# Shaping a minibinder against the bS18 alanine N-acetyltransferase

A tryptophan on a β-strand is the landmark of this site, with side chains from two binder helices gathered around it. It belongs to our target, the [ribosomal protein bS18]-alanine N-acetyltransferase from Bacillota. The binder has 74 residues, and its C-terminal tail runs onward among the enzyme's loops.

Target sequence: MTNDKENLTLRACSINNLSHLLRIENRCFDNPWTINMLVSEILNQDTHFLCLCKDDEMVGYISLWLVLDNANINNLAIDKPFQNSGYGSYLLNKSIEALKTKNIKEVTLEVRQSNEAALKLYKANGFDIIGVRKDYYIKPTEHAYIMSKRI

Starting binder: MDKEERRELVKKAMHVLIAAAADARKNKKKIKEEISELLEKLSKDPELNEAVQSLRRRGKRILNGFPPKEPAAQ

Co-folded model of the target and the binder:
């Protein structure tokens, strides 16, 4: 248990979070979602779009697409000041706890083969590589690993 | 179909749609046909109705150019 994980709240993202979401998108991604895409994700009935805050500051967010007993992680971001401090694992584990209460049996995701930090995060949290999607990403073009965790 | 067969078929459909997000940039017509055929096949099972609607909505987002995303995990 660490004291730096106290005062964390995880709840559905809302329009009130939009400016914080956009800032993190622009800081963390070379190809960020636009404001319209973020609004679309907040309002998407098929998605659990969850925001992690420490006090009044947004730490990160996760977007999960759920269909029947399956979930896919659409997006996961931790803001730069909070990176490499365990918040990614915290957000991922809390999200998996929520998925278990919804009878989800498997969680999958895609990640650039060169994204060593994300690969390390997912492997440490019980995800295994199960395949590759050829040329899945652009700018630059790169294969994706498909990773899976049974829960 | 039994419960496990339904889960696996829906998982396959999800992965077809996820892969299609990248391919739609290159061959939108072929991807639209593949998605339509898959959804039609799944819709024959009334217990999959909600799943089919979710998959259909995702297919529309893909065909309208909603981009693939990767985590910013560091």
């Amino acid at each position: 248990m660490t004291n730096d994980k106290e005062n964390l709240t995880l709840r559905a993202c809302s329009i009130n979070n939009l400016s914080h979401l956009l800032r993190i998108e622009n800081r963390c991604f070379d190809n960020p979602w636009t404001i319209n895409m973020l609004v679309s994700e907040i309002l998407n009935q098929d998605t659990h779009f969850l925001c992690l805050c420490k006090d009044d500051e947004m730490v990160g967010y996760i977007s999960l697409w759920l269909v029947l007993d399956n979930a896919n992680i659409n997006n996961l971001a931790i803001d730069k000041p909070f990176q490499n401090s365990g918040y990614g694992s915290y957000l991922l584990n809390k999200s998996i706890e929520a998925l278990k209460t919804k009878n989800i049996k498997e969680v999958t995701l895609e990640v650039r083969q060169s994204n060593e930090a994300a690969l390390k995060l997912y492997k440490a949290n019980g995800f295994d590589i199960i395949g590759v999607r050829k040329d899945y990403y652009i700018k630059p073009t790169e294969h994706a690993y498909i990773m899976s965790k049974r829960i | 179909m039994d419960k496990e067969e339904r889960r696996e078929l829906v998982k396959k459909a999800m992965h077809v749609l996820i892969a299609a997000a990248a391919d739609a940039r290159k061959n939108k017509k072929k991807i639209k046909e593949e998605i339509s055929e898959l959804l039609e096949k799944l819709s024959k099972d009334p217990e999959l109705n909600e799943a089919v609607q979710s998959l259909r909505r995702r297919g529309k987002r893909i065909l309208n150019g909603f981009p693939p995303k990767e985590p910013a995990a560091q």

Every structure and outcome here is computed by a structural model, so the effects are plausible predictions that nobody has measured.

That tryptophan is target W65, and the binder meets it with M14, L17 and I18 from helix 1 and S54, L55 and R58 from helix 3. Each mutant is built on and compared with the incumbent, the best design so far.

## Mutant 1: K11Y, A19L, A22H

Introduced into the starting design, K11Y, A19L and A22H produce a predicted loss in binding. In helix 1, K11 gives up its salt bridge to target E106 for a tyrosine resting on target T108, and position 19 trades target R133 for Y136. In the following loop, H22 adds a hydrogen bond to the backbone of target Y136. I suspect this cannot repay the lost charge pair and the reduced contact with target R133.

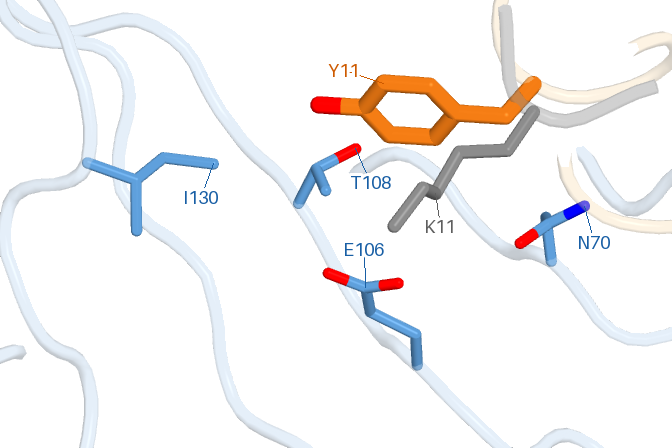
Binder K11Y, old side chain gray and new one orange, with target N70, E106, T108 and I130 in blue. Here and below, any dashes link polar atoms that lie close in one sampled model; only those that persist from model to model count as bonds in the text.

## Mutant 2: V10Y, P67W, A73M

If V10Y, P67W and A73M were made, binding would probably be compromised. In helix 1, Y10 keeps the valine's partners, target V67 and L68. In the tail, W67 adds contact with target N31 and W33, and M73 reaches target L76, L121 and Y122. Helix 1, however, loses some contact with target N70 and A71. Added bulk may disturb the seating, though no single replacement can be blamed.

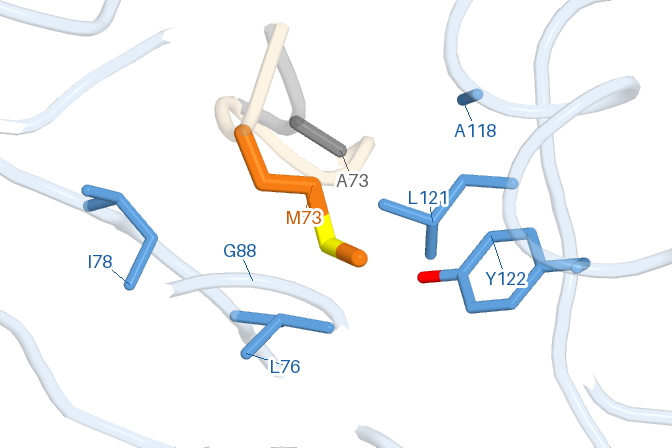
Binder A73M with target L76, I78, G88, A118, L121 and Y122.

## Mutant 3: A19G, L55A, R57P

Carrying A19G, L55A and R57P, the binder is expected to attach less firmly. G19 only grazes target R133, A55 nearly lets go of target W65, and P57 abandons the arginine's salt bridge to target D46. Glycine and proline are also poor helix formers, so the cost may lie in both contacts and helix stability.

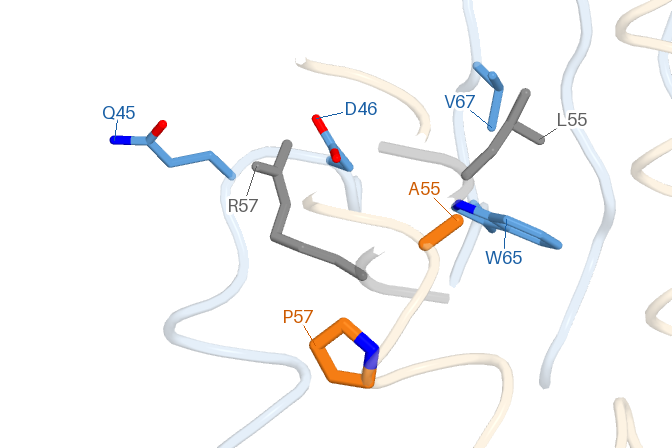
Binder L55A and R57P with target Q45, D46, W65 and V67.

## Mutant 4: S54R, P67F

S54R and P67F leave the predicted hold on the target tighter. On helix 3, the serine's hydrogen bonds to target D46 and W65 give way to an arginine that forms a salt bridge with D46 and a hydrogen bond to the target's L66 backbone. In the tail, where proline touches only target M37, phenylalanine also lies against target N31 and W33, and its backbone hydrogen-bonds to W33.

A cation beside an aspartate and a ring beside a tryptophan both make chemical sense, but I cannot divide the credit. Both replacements carry forward in the new incumbent.

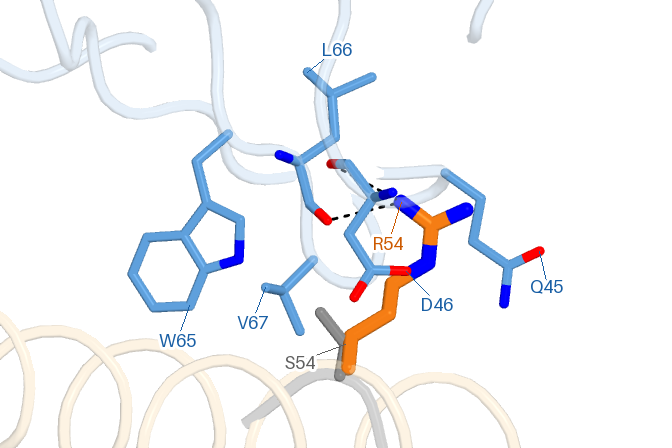
Binder S54R with target Q45, D46, W65, L66 and V67.

## Mutant 5: H15D, E70Q

H15D and E70Q, within the binding region, have a neutral influence on modelled binding. In helix 1, D15 turns a hydrogen bond with target R133 into a salt bridge. In the tail, Q70 surrenders a salt bridge with target R112 but hydrogen-bonds to its backbone, keeping target N115 and Y137 as partners. Binder K69 also loses its bridge to target E25. The exchanges may cancel, or each may matter little; the incumbent stays.

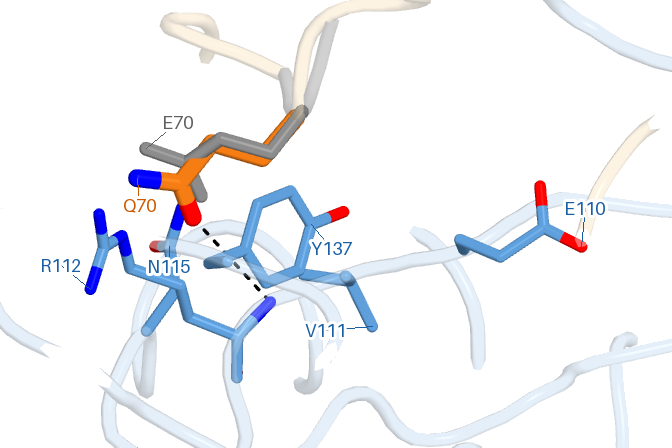
Binder E70Q with target E110, V111, R112, N115 and Y137.

## Mutant 6: L55Y, P71W, Q74W

Honestly, the L55Y, P71W, Q74W mutant looks like a long step backward in the prediction. The model cannot place it reliably, so we have only the old contacts. L55 sits against target W65 and V67, P71 nestles among target L76, V111, A118 and Y122, and Q74 rests on target A117. Large rings may simply not fit, although any of the three could be responsible.

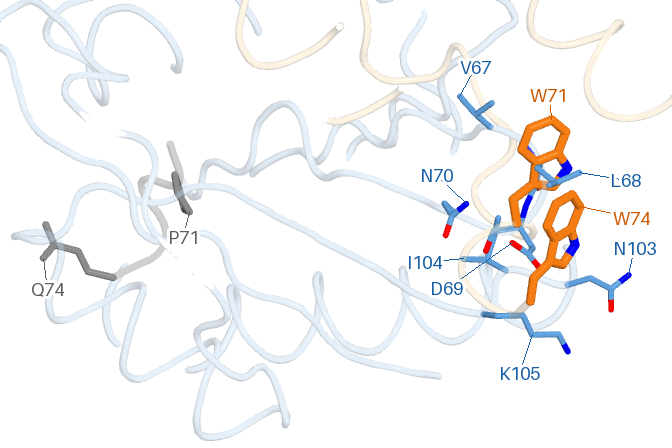
Binder P71W and Q74W, with the mutant laid onto the incumbent's pose, and target V67, L68, D69, N70, N103, I104 and K105.

## Mutant 7: E50K, E70Q

Introduced into the incumbent, E50K and E70Q produce no net change in predicted binding. K50 removes a like-charge approach between helix 3 and target D46 but finds no lasting partner. Q70 again swaps the salt bridge to target R112 for a backbone hydrogen bond. Neither acidic side chain seems decisive, and neither replacement is kept.

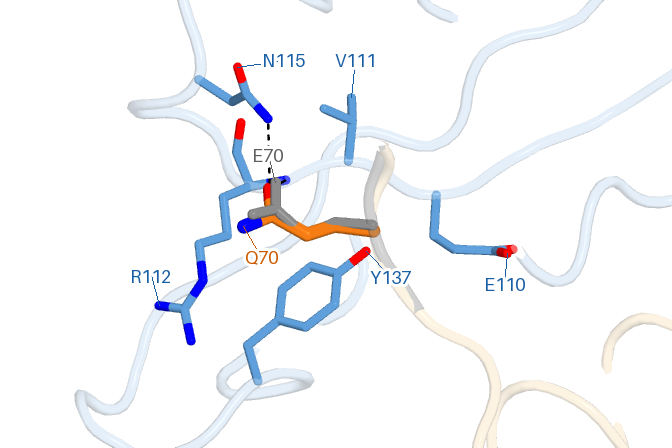
Binder E70Q beside target R112, N115 and Y137.

## Mutant 8: K11E, R58S, K69Y

If K11E, R58S and K69Y were made, binding would probably be severely compromised. No dependable pose emerges. In the incumbent, K11 pairs with target E106, which a glutamate should repel, and R58 lies along target W65 and hydrogen-bonds to target N74. The tail's K69 threads among target F29, W33 and N75, bridging to target E25 and hydrogen-bonding to the backbone of target N31. With all three cations gone, the losses cannot be separated.

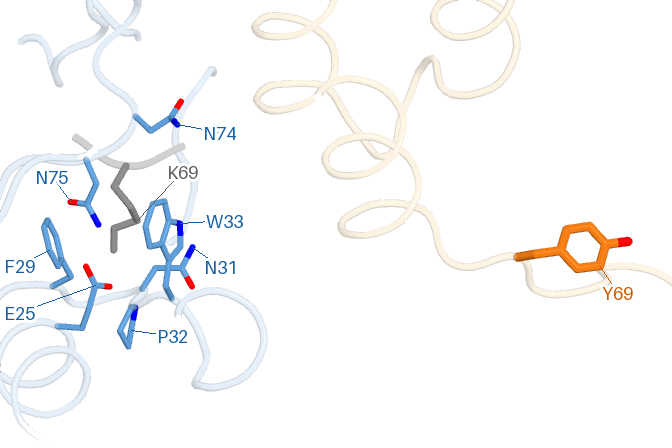
Binder K69Y, with the mutant laid onto the incumbent's pose, and target E25, F29, N31, W33, N74 and N75.

## Mutant 9: A22E, K69P, Q74N

Carrying A22E, K69P and Q74N, the binder is predicted to attach much less firmly. P69 still touches target F29, W33 and N75, but it has neither the amine for target E25 and N31 nor a backbone NH, and the main-chain bond to target N74 disappears. E22 only brushes target Y136, and the binder's terminal asparagine loses a backbone bond to target N84. The stripped polar network at position 69 is my leading suspect.

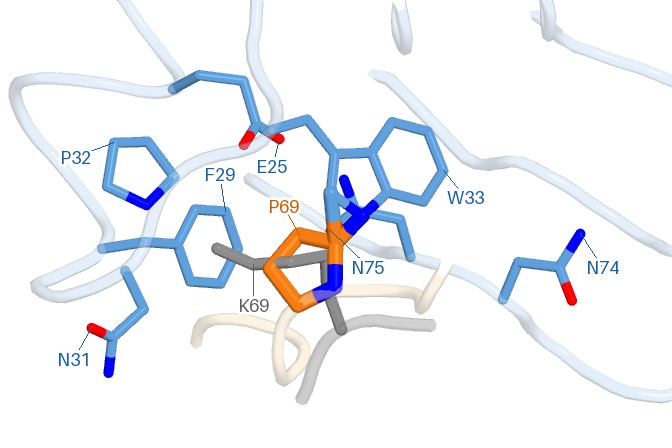
Binder K69P with target E25, F29, N31, W33, N74 and N75.

## Mutant 10: E50A, F67L, K69E

E50A, F67L and K69E leave the modelled hold far looser. A50 has no stable partner, L67 keeps only a glancing contact with target M37, and E69 leaves the lysine's site altogether, drifting toward target I138. Binder F66 loses target W33 too. A carboxylate should be unwelcome near target E25, and the smaller leucine may compound the tail's displacement.

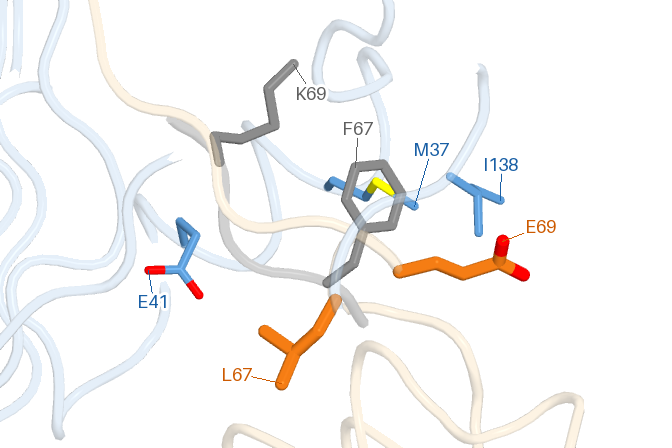
Binder K69E and F67L, with the old binder laid onto the new pose, and target M37, E41 and I138.

## Mutant 11: E70Y, A72Y

E70Y and A72Y, both in the tail, have a neutral influence on computed binding. Y70 gives up target R112 and N115 and lies against target F29 and Y137. Y72 leaves the alanine's partners, target C28 and F29, for target I78, A117, A118 and L121, while keeping its backbone bond to target L76. The tail seems to rearrange, with new packing offsetting lost polar contacts. The incumbent stands.

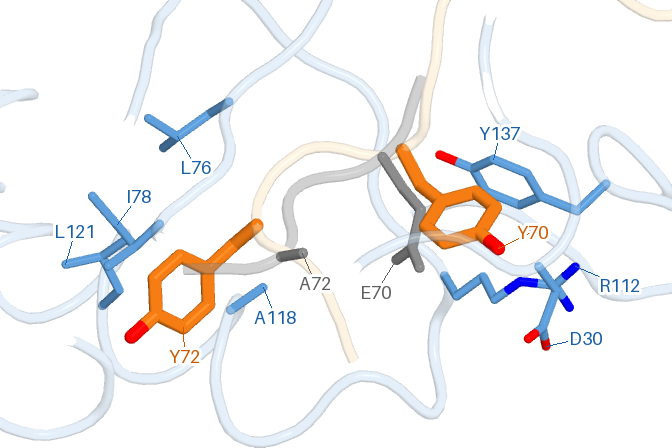
Binder A72Y and E70Y with target L76, I78, R112, A118, L121 and Y137.

## Mutant 12: R54F, A73E

Frankly, the R54F, A73E mutant looks like a major predicted setback. F54 still covers target D46 and V67 but cannot make the salt bridge or the hydrogen bond to the target's L66 backbone. E73 pushes a carboxylate among target L76, I78 and L121, greasy surroundings that should suit alanine better. Either change could be costly.

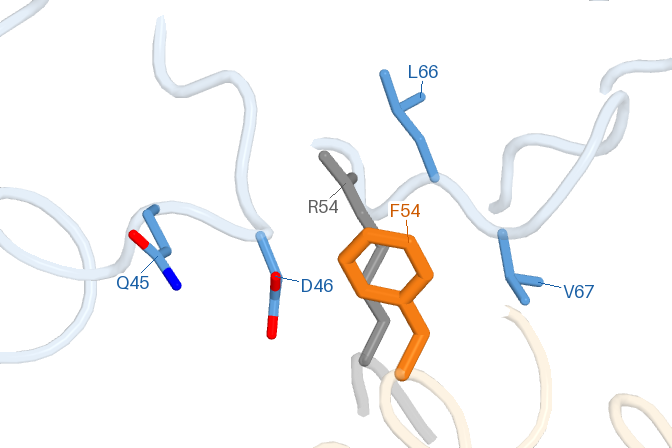
Binder R54F with target Q45, D46, L66 and V67.

## Mutant 13: A22S, D23P, E70Q

Introduced into the incumbent, A22S, D23P and E70Q produce a predicted gain in binding. In the loop after helix 1, S22 keeps the alanine's contact with target Y136 and adds a hydrogen bond to its backbone. P23 rests against target I138, where aspartate has no regular partner, and may stiffen the loop. Binder I18 trades packing against target Y136 for a hydrogen bond from its own backbone.

Q70 again bonds to the backbone of target R112. Since E70Q appears in two neutral mutants, I lean toward the loop pair as the explanation, without proof. All three replacements enter the new incumbent.

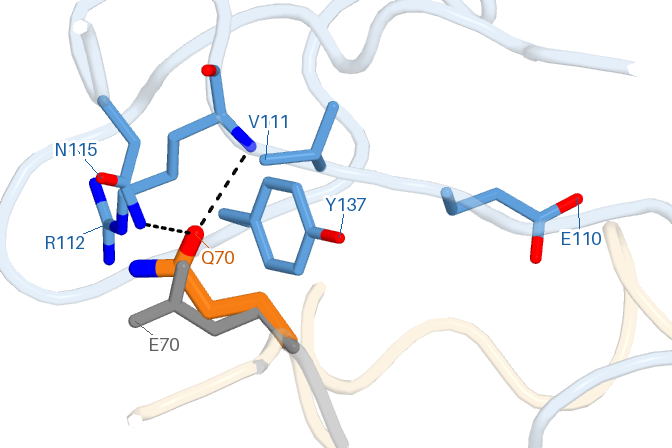
Binder E70Q amid target E110, V111, R112, N115 and Y137.

## Mutant 14: R54A, R61Q

If R54A and R61Q were made, binding would probably be about the same. A54 still touches target D46 and V67 but loses the arginine's polar bonds. Further along helix 3, Q61 drops the salt bridge to target E41 and hydrogen-bonds to target S40 and N44. Binder R58 takes over E41, perhaps compensating. So the arginine at 54 appears dispensable here, and losing its bridge is unlikely to explain mutant 12 alone. The incumbent remains.

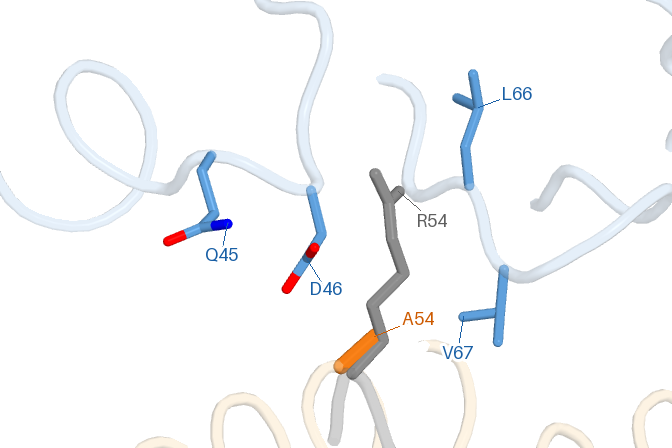
Binder R54A with target Q45, D46, L66 and V67.

## Mutant 15: A20G, R61Q, P68Q

Carrying A20G, R61Q and P68Q, the binder should attach with about equal firmness, by the model's estimate. Position 20 stays off the target. Q61 hydrogen-bonds to target N44, and binder R58 again picks up target E41. In the tail, Q68 exchanges the proline's contact with target N74 for target M37 and a backbone bond to target W33, which binder F66 releases. These look like even trades, and none is kept.

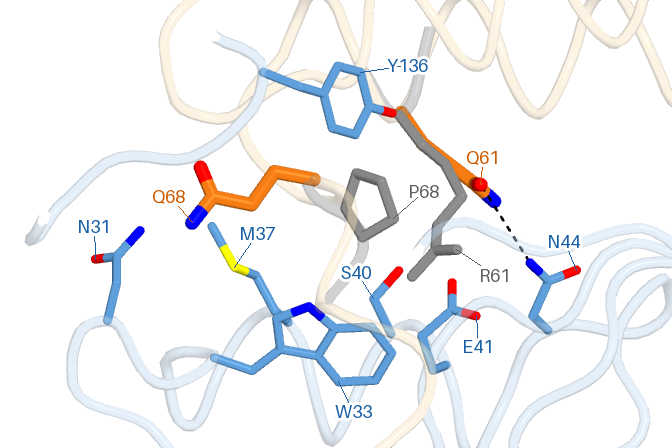
Binder R61Q and P68Q with target W33, M37, S40, E41 and N44.

## Mutant 16: S22L, R58M, K69L

S22L, R58M and K69L leave the predicted hold much looser, and the pose shifts. L22 and M58 still touch target Y136 and W65, respectively, but lose their hydrogen bonds to target Y136 and N74. L69 forsakes the site by target E25 and W33 for target Y136. Hydrophobic bulk seems a poor substitute for these polar groups, especially the lysine, whose every replacement has accompanied a large loss.

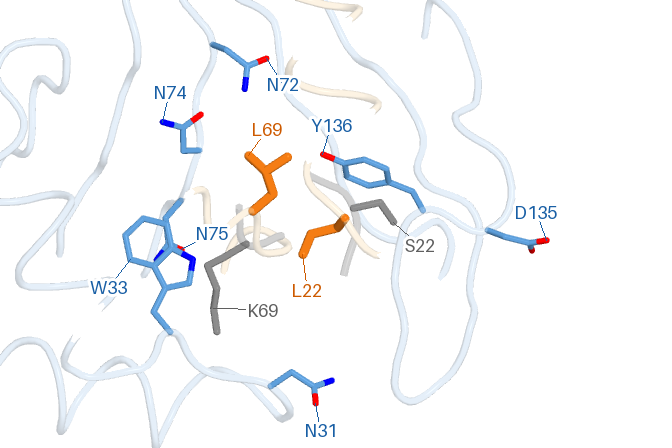
Binder K69L and S22L with target N31, W33, N74, N75 and Y136.

## Mutant 17: R6E, A24Q

R6E and A24Q, at the rim of the binding region, are predicted to be neutral. Early in helix 1, R6 only skims target L68, and E6 makes no persistent contact. In the loop, Q24 reaches target I138 and hydrogen-bonds to target T141. A peripheral hydrogen bond may be worth little in competition with water. The incumbent is unchanged.

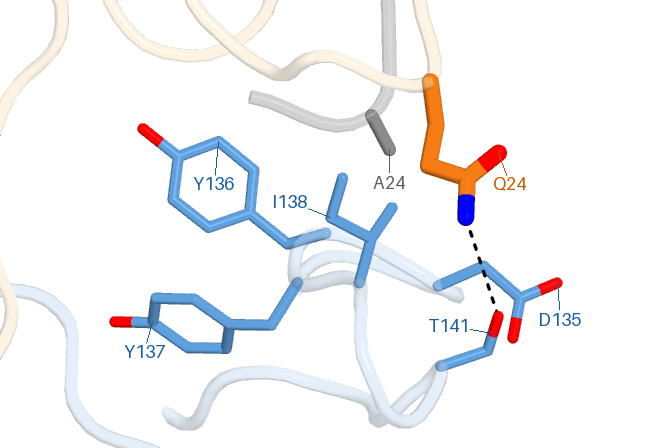
Binder A24Q with target D135, Y136, Y137, I138 and T141.

## Mutant 18: R58I, R61Y

Honestly, the R58I, R61Y mutant looks like a step backward in the model. I58 touches target D46 and W65 but cannot hydrogen-bond to target N74, while Y61 replaces the salt bridge to target E41 with hydrogen bonds. Binder M14, L17 and L55 all lose target W65, which binder I62 and F66 now contact. That repacking may be the cost, and neither position retains a cation for target E41.

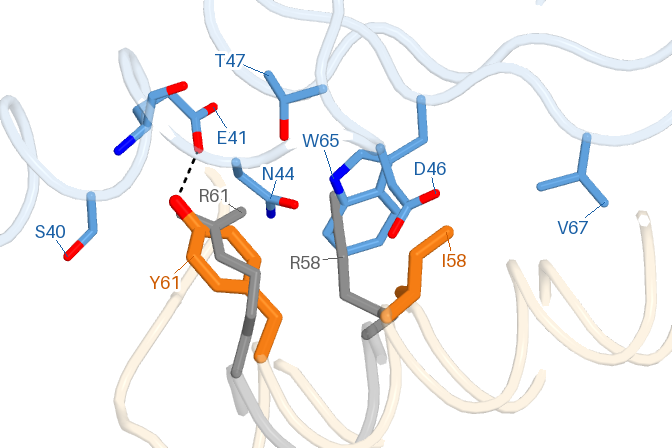
Binder R61Y and R58I with target S40, E41, N44, D46 and W65.

## Mutant 19: S22P, A51V, R61Y

Introduced into the incumbent, S22P, A51V and R61Y produce a large predicted loss in binding. P22 loses both the hydrogen bond and the packing with target Y136. On helix 3, V51 gains contact with target L68, while Y61 keeps only target S40. Binder R58 takes up target E41, so a missing cation cannot be the general explanation for the R61Y mutants. Loop detachment and the bulky ring are both plausible causes.

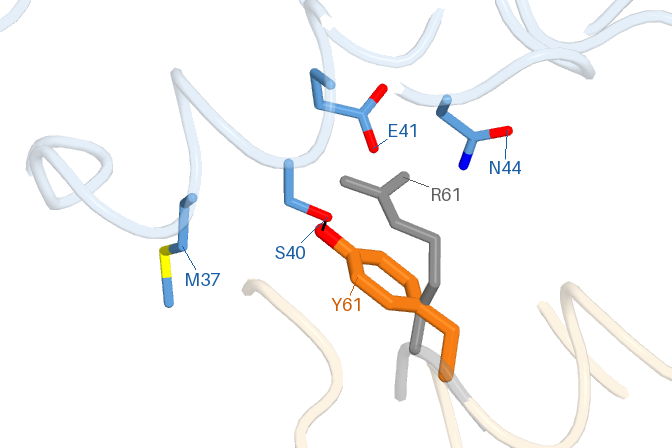
Binder R61Y with target M37, S40, E41 and N44.

## What this target wants

The best design is mutant 13, which carries A22S, D23P, S54R, P67F and E70Q. It is predicted to bind better than the start, and its interface is modelled with confidence.

Final binder: MDKEERRELVKKAMHVLIAAASPARKNKKKIKEEISELLEKLSKDPELNEAVQRLRRRGKRILNGFFPKQPAAQ

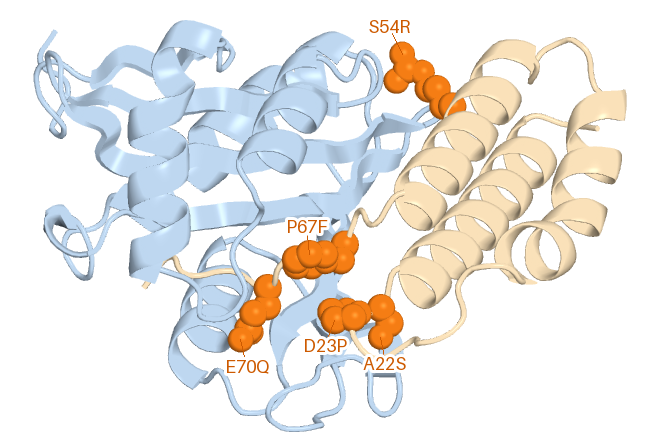
The whole final complex, target pale blue and binder pale orange, with side chains that differ from the start as orange spheres.

Since replacements always come in groups, these preferences are inferences. On the helices, the predictions favor aliphatic side chains around target W65 and V67, supplied by binder M14, L17, I18 and L55; the first three are never varied. They favor keeping binder K11 opposite target E106, R57 by target D46 and R58 along target W65. Arginine suits binder positions 54 and 61, though alanine and glutamine, respectively, are tolerated together. The loop after helix 1 does best with a small hydrogen-bonding serine at 22 and proline at 23, against target Y136 and I138.

In the tail, the clearest preference is for lysine at 69, lying among target F29 and W33 and reaching target E25 and N31. The predictions also favor phenylalanine at 67 against target W33 and M37, and compact residues at 71 and 73 by target L76. Positions 68, 70 and 72 are more forgiving.

They disfavor replacing binder K69 or R58, putting proline into helix 3, placing aromatic rings at 54, 55 or 61, and forcing bulk or charge into position 73. Extra contacts alone do not reliably improve predicted binding.